Client: The target is tRNA threonylcarbamoyladenosine biosynthesis protein TsaE, from Spirochaetales.

Target sequence: MELLSHSFEETLQWGKKVGKSLKPGDIIALKGDLGAGKTSITKGIAKSLGIEDEITSPTYTIVSEYEGSIPLYHMDMYRISGVEEFEMLGVDELLFGKGITLIEWSERILEYLPEDCKSISIQIMESGVRKIILEGISL

Starting minibinder: PSLLAQYFAILRAVRNAKTPKERKAAGRQIVRLNNRAARDPDATEEFFEMLEDLRAEGLERYRELKAQ

The predicted pose of the binder on its target:
């Protein structure tokens, strides 16, 4: 499913719609280049869950945990070498829980992902418009 | 406790773990310290390098325990 976004606010509104479609235990691969809008869509998902916390992406963060109507886990695997490190950190247990998990750099832990893992990909087009590609997610 | 005090407490937990399960428990502490440091304006890049080293030592210990 392909969506267009012409602004930060529109990307956030798409994130709210996506968040309403998600269920406890969902695992979503979040993809996109730097500045594409991954934080904006994450903010939208968080808002749909009633999360009032400020959503940020500090440089060294591995996992951010937010409480809402459904727990939201935001993982960034950039600094994680692979599945053994993921396991030894004990964060694999979050994937088996009742929260929604958004994972950046999810290819670092491919063995833990469902075969047809849900995904959100955000591309910056030459016009500056964002193309948002949803896989396994229906609005 | 300070960031440094928490770091050394976790390092001891990593080194003293006797089972993979105990080692994973110390791993969750590494993640919590990393989150604390990431939100602390006084945390230095050197401290994050120490955390990288802690994760590397933790991984080596985890592998050793799994091989037993």
């Amino acid at each position: 499913m392909e969506l267009l976004s012409h602004s930060f606010e529109e990307t956030l509104q798409w994130g709210k719609k996506v968040g309403k479609s998600l269920k406890p235990g969902d695992i979503i691969a979040l993809k996109g280049d730097l500045g594409a809008g991954k934080t904006s869509i994450t903010k939208g998902i968080a808002k749909s869950l009633g999360i009032e916390d400020e959503i940020t992406s500090p440089t060294y963060t591995i996992v951010s945990e937010y409480e809402g109507s459904i727990p939201l886990y935001h993982m960034d695997m950039y600094r994680i070498s692979g599945v053994e490190e993921f396991e030894m950190l004990g964060v694999d247990e979050l994937l088996f829980g009742k929260g929604i998990t958004l994972i950046e750099w999810s290819e670092r832990i491919l063995e833990y992902l469902p075969e047809d893992c849900k995904s959100i990909s955000i591309q910056i087009m030459e016009s500056g418009v964002r193309k948002i590609i949803l896989e396994g997610i229906s609005l | 406790p300070s960031l440094l005090a928490q770091y050394f407490a976790i390092l001891r937990a990593v080194r003293n773990a006797k089972t993979p399960k105990e080692r994973k428990a110390a791993g969750r502490q590494i993640v919590r310290l990393n989150n604390r440091a990431a939100r602390d304006p006084d945390a230095t890049e050197e401290f994050f390098e120490m955390l990288e080293d802690l994760r590397a030592e933790g991984l080596e210990r985890y592998r050793e325990l799994k091989a037993q």

Consultant: Every structure and binding outcome here is predicted, not measured.

Client: The binder's Lys24 lies against target Glu87 and Met88 and pairs with Asp92. Its Ala38 grazes target Pro58, Tyr60 and Thr61, while its Arg55 contacts target Ile62, Leu89, Glu85 and the Arg79 backbone. What's the predicted effect of K24P, A38H and R55V together?

Consultant: Negative, strongly. His38 settles against target Tyr60 and Thr61, but Pro24 hardly reaches the target and Val55 keeps only Glu85. Lost salt bridges probably contribute, though no single substitution can be blamed.

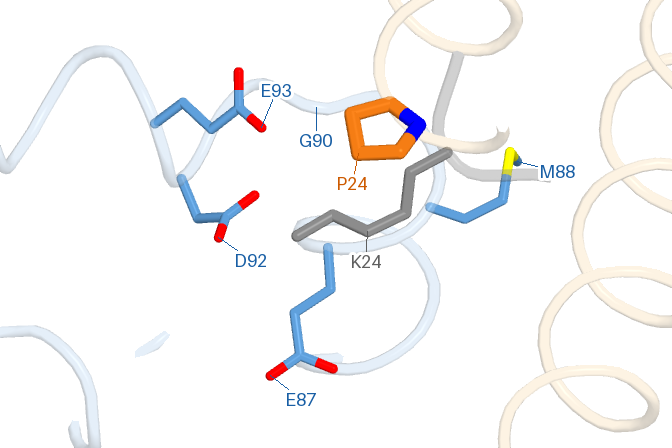
K24P near target Glu87, Met88 and Asp92, with the old side chain gray, the new one orange and target residues blue. These views use one predicted model apiece and draw its polar contacts as dashes; the text counts only contacts that most of the models share.

Client: Binder Ala25 has no stable target contact. Would you estimate that A25R strengthens, weakens or preserves binding?

Consultant: Preserves it, by this estimate. Arginine finds no lasting partner either, so the starting design stays.

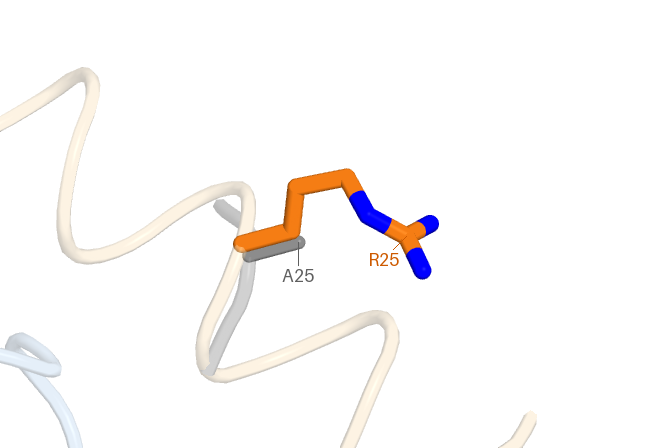
A25R, with no target residue close enough to draw.

Client: Up, down or flat: how does R55H alone affect binding, given arginine's salt bridge to target Glu85?

Consultant: Down, in the prediction. His55 hydrogen-bonds to Glu85 and touches target Leu89, but loses Ile62 and the Arg79 backbone. This site seems to need arginine's reach and charge.

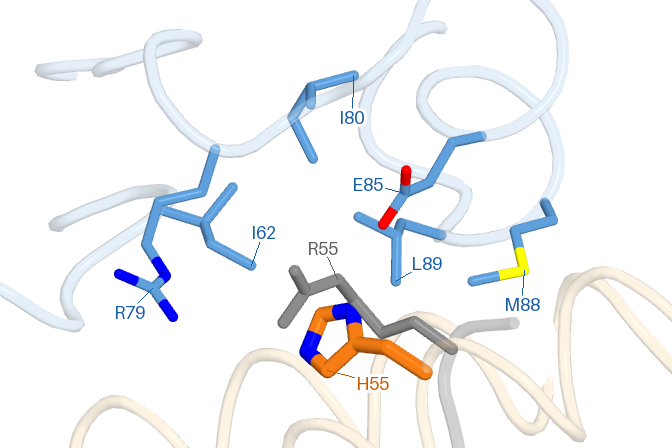
R55H beside target Ile62, Arg79, Glu85 and Leu89.

Client: Binder Lys24 pairs with target Asp92, Glu45 brushes target Tyr60, and Leu59 rests on target Glu84, Glu85 and Met88. Good or bad for binding: K24D, E45D and L59M?

Consultant: Bad, as modelled. Asp45 hydrogen-bonds to Tyr60 and Met59 keeps leucine's partners, but Asp24 loses the salt bridge and sits near target Glu93. Repulsion is a plausible cause, though it isn't isolated.

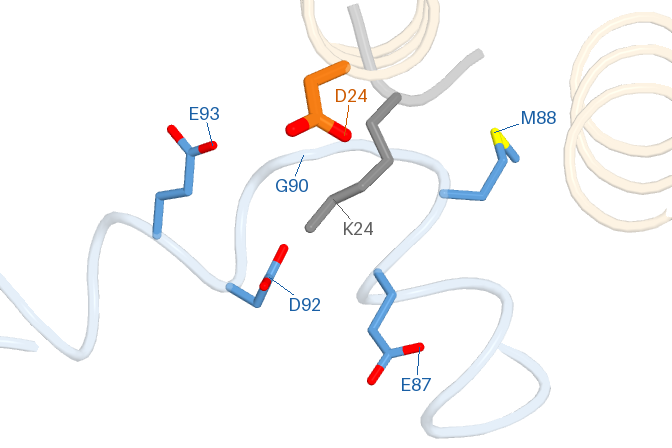
K24D near target Gly90, Asp92 and Glu93.

Client: Binder Tyr62 leans on target Glu87 and Met88. What's the expected effect of Y62H?

Consultant: Neutral. His62 keeps both and adds target Glu84. Binder Arg23 gains hydrogen bonds to the target backbone while Lys24 and Leu59 lose some packing, perhaps an even trade. Tyrosine stays.

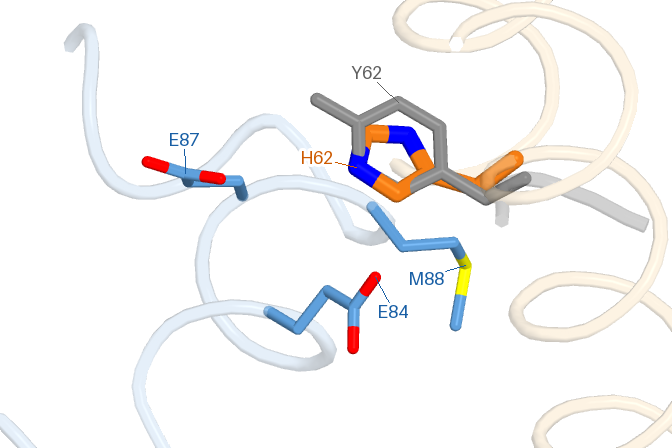
Y62H beside target Glu84, Glu87 and Met88.

Client: Ala38, in the binder's second helix, only skims target Pro58, Tyr60 and Thr61. Does A38V strengthen, weaken or preserve binding?

Consultant: Strengthens, by this estimate. Valine nestles against Pro58 and Tyr60, probably filling space beside their rings that alanine leaves open. This mutant becomes the best design so far.

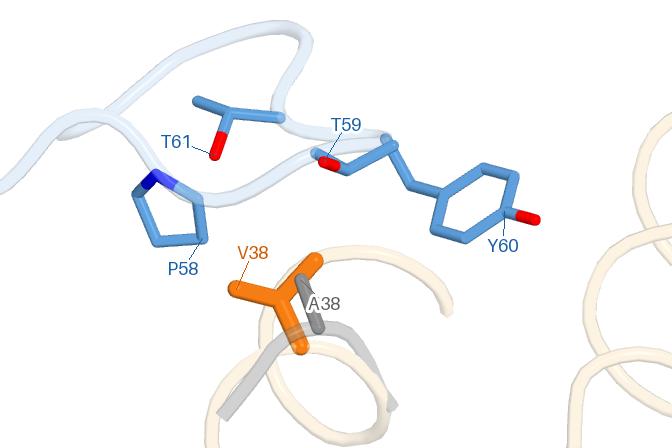
A38V beside target Pro58, Tyr60 and Thr61.

Client: Binder Arg36 has no steady partner on the target. Up, down or flat for R36K?

Consultant: Flat, as computed. Lysine keeps the charge and likewise makes no lasting contact. It isn't carried forward.

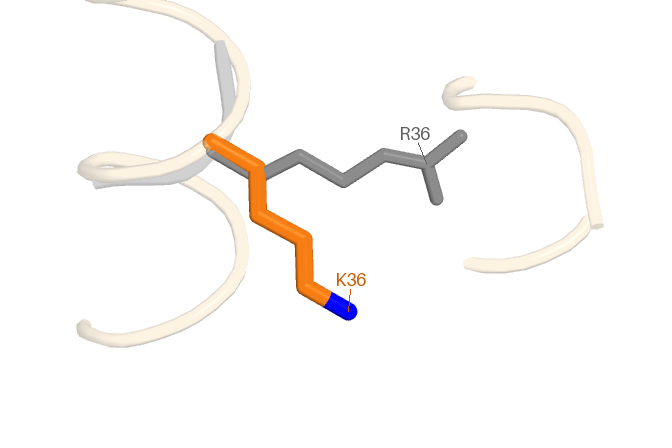
R36K, with no target residue within drawing range.

Client: Binder Asn34 hydrogen-bonds to the backbone of target Tyr60 and touches Ile62. Good or bad: N34L?

Consultant: Bad, by prediction. Leucine touches both but cannot make that hydrogen bond, which likely matters. Binder Val38 also loses target Tyr60, and Arg55 loses target Leu89.

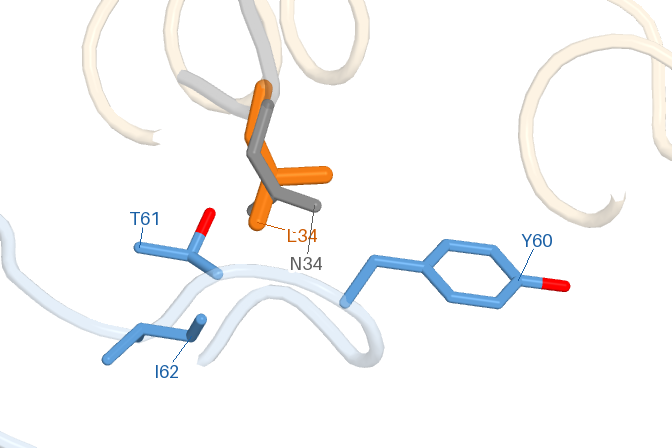
N34L beside target Tyr60, Thr61 and Ile62.

Client: Binder Ala5 and Arg39 lack stable target contacts, while Glu52 forms a salt bridge with target Arg79. What's the predicted effect of A5G, R39K and E52K?

Consultant: Positive. Yet the bridge disappears and none of the new residues holds on to the target, so the contacts don't explain the gain. All three join A38V in the best design so far, with no way to divide the credit.

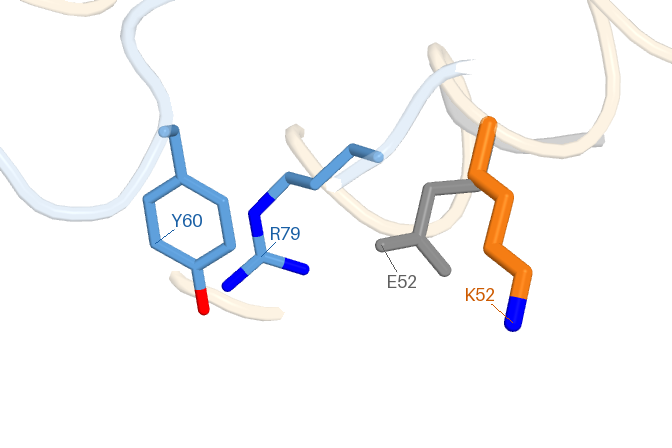
E52K with target Tyr60 and Arg79.

Client: Binder Ile30 touches target Leu89, Asn35 hydrogen-bonds to the backbone of target Val63, and Arg55 holds target Glu85 and the Arg79 backbone. Do I30L, N35Y and R55F strengthen, weaken or preserve binding?

Consultant: They weaken it greatly, by this estimate. Leu30 scarcely reaches Leu89, and Tyr35 trades its hydrogen bond for packing against target Thr61 and Ser64. Phe55 retains only target Ile62 and Leu89. The lost polar contacts may be responsible, but the substitutions can't be separated.

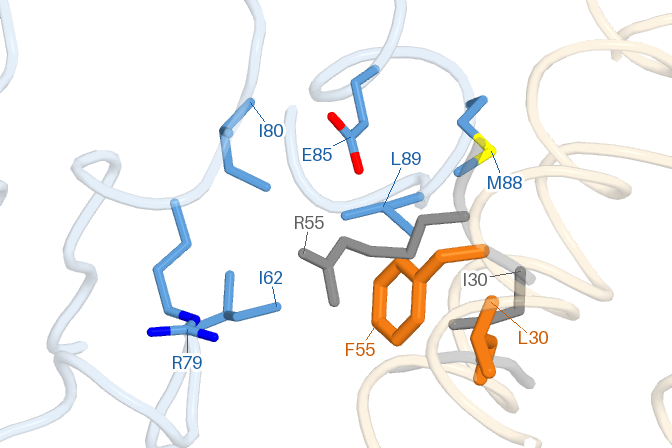
R55F and I30L near target Ile62, Arg79, Glu85 and Leu89.

Client: Binder Arg23 lies against target Met88. Up, down or flat for R23M?

Consultant: Up, as modelled. Met23 keeps that contact, and an uncharged, flexible chain plausibly suits its nonpolar partner better. Elsewhere, binder Tyr62 gains a hydrogen bond to target Glu87, and Arg28 loses its packing against target Leu89. R23M joins the best design so far.

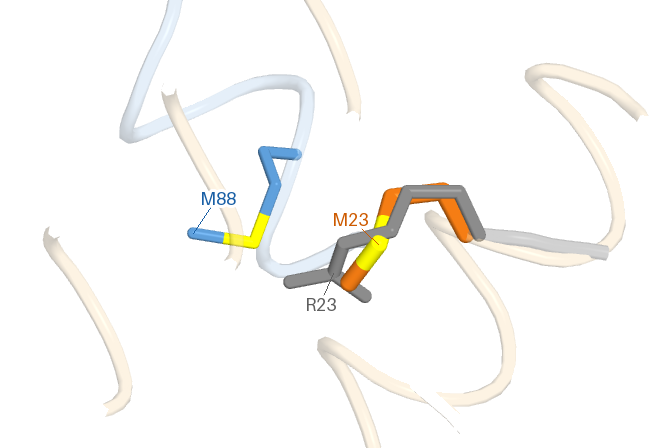
R23M beside target Met88.

Client: Besides making that hydrogen bond, binder Tyr62 presses on target Glu87 and Met88. Good or bad: Y62F?

Consultant: Neither good nor bad, in the prediction. Phenylalanine keeps the packing without the bond, suggesting that the hydroxyl adds little. Tyrosine is retained.

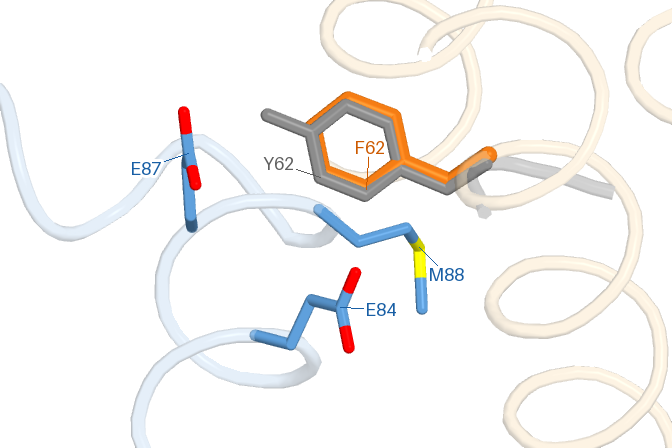
Y62F beside target Glu84, Glu87 and Met88.

Client: Leu59, in the binder's third helix, now rests on target Glu84 and Glu85. What's the computed effect of L59F?

Consultant: Negative. Phe59 touches the same pair, but binder Lys66 loses its salt bridge to Glu84. The larger ring may disturb its neighbors, even though binder Arg28 gains a bridge to target Glu65.

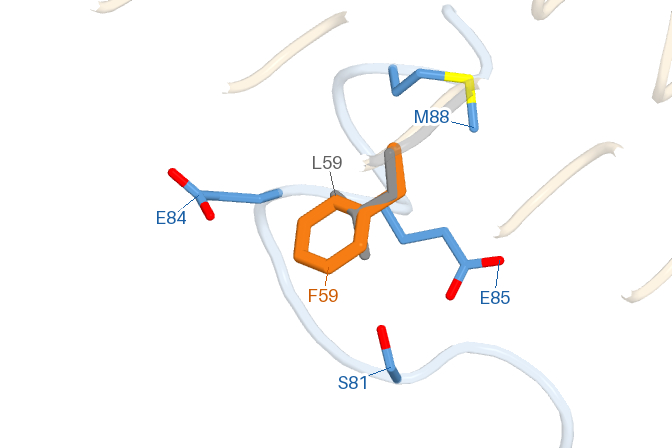
L59F near target Glu84, Glu85 and Met88.

Client: Binder Met23 sits against target Met88. Does M23W strengthen, weaken or preserve binding?

Consultant: Weakens it sharply, by this estimate. Tryptophan makes only glancing contact with Met88, and neighboring Lys24 loses its packing against target Glu87 and Met88. The rigid ring probably fits poorly where flexible arginine and methionine both manage.

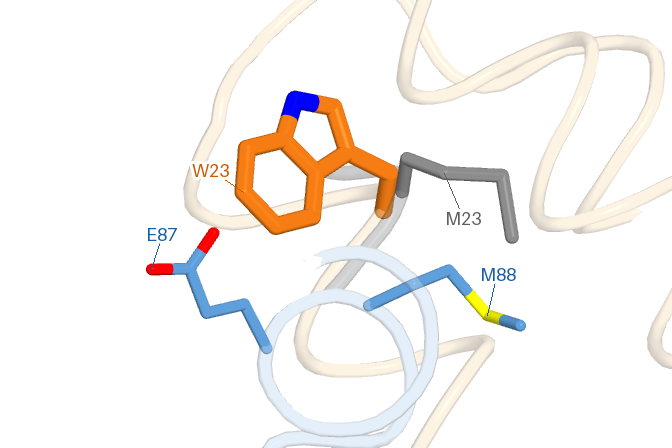
M23W near target Glu87 and Met88.

Client: Thr44, in a binder loop, has no persistent target contact. Up, down or flat for T44D?

Consultant: Flat, by prediction, presumably because aspartate has none either. Threonine stays.

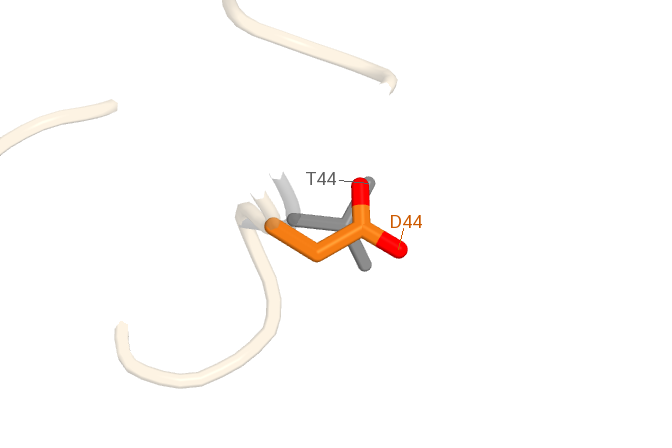
T44D, with no target residue near enough to show.

Client: Binder Phe48 packs against target Tyr60. Good or bad: F48L?

Consultant: Bad, as computed. Leucine still meets Tyr60 but may cover its ring less well, and binder Val31 loses contact with target Val91.

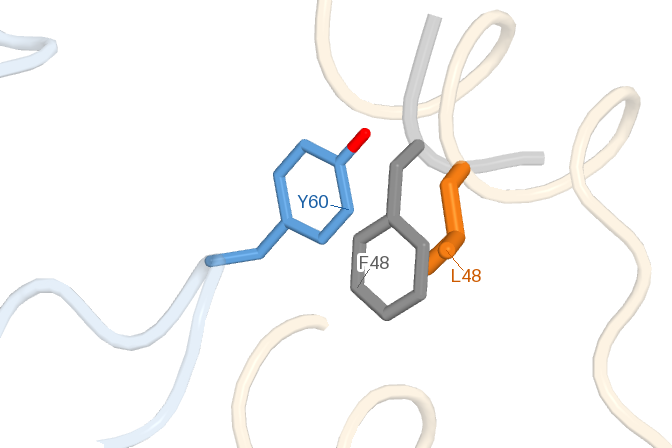
F48L beside target Tyr60.

Client: Which design comes out best overall?

Consultant: The one carrying A5G, R23M, A38V, R39K and E52K. It is predicted to bind far better than the start, with a confidently modelled interface.

Its sequence: PSLLGQYFAILRAVRNAKTPKEMKAAGRQIVRLNNRAVKDPDATEEFFEMLKDLRAEGLERYRELKAQ

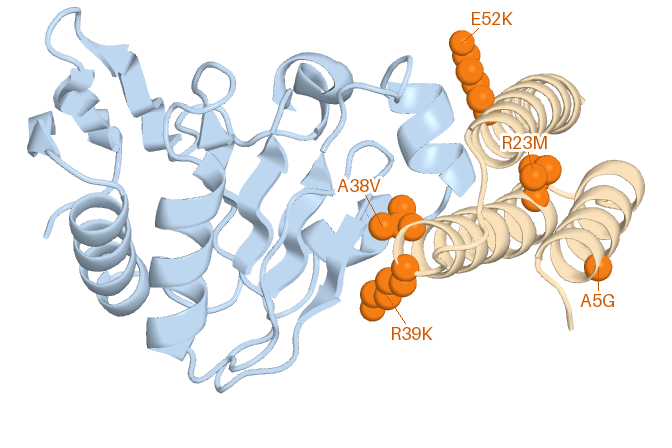
The final complex, with the target pale blue, the binder pale orange and side chains that differ from the start as orange spheres.

Client: So what does this target want from a binder?

Consultant: The predictions favor positive side chains facing its acidic stretch. Binder Lys24 and Arg28 meet the target's Asp92 and Glu93 patch, while binder Arg63 and Lys66 meet its Glu84 and Glu87 patch. The best-supported case is binder Arg55, which combines packing, a backbone hydrogen bond and a salt bridge to target Glu85.

They also favor nonpolar side chains of the right size: methionine at binder position 23 against target Met88, valine at 38 against Pro58 and Tyr60, phenylalanine at 48 against Tyr60, and leucine at 59. Binder Ile30 and Val31 cover target Leu89, and the binder's Asn34 and Asn35 hydrogen-bond to the target backbone. Binder position 62 accepts tyrosine, phenylalanine or histidine.

They argue against bulky rings at binder positions 23 and 59, leucine at 34 or 48, and replacing Arg55. Proline or aspartate at 24 also looks unfavorable, though that evidence comes only from mutants with several substitutions.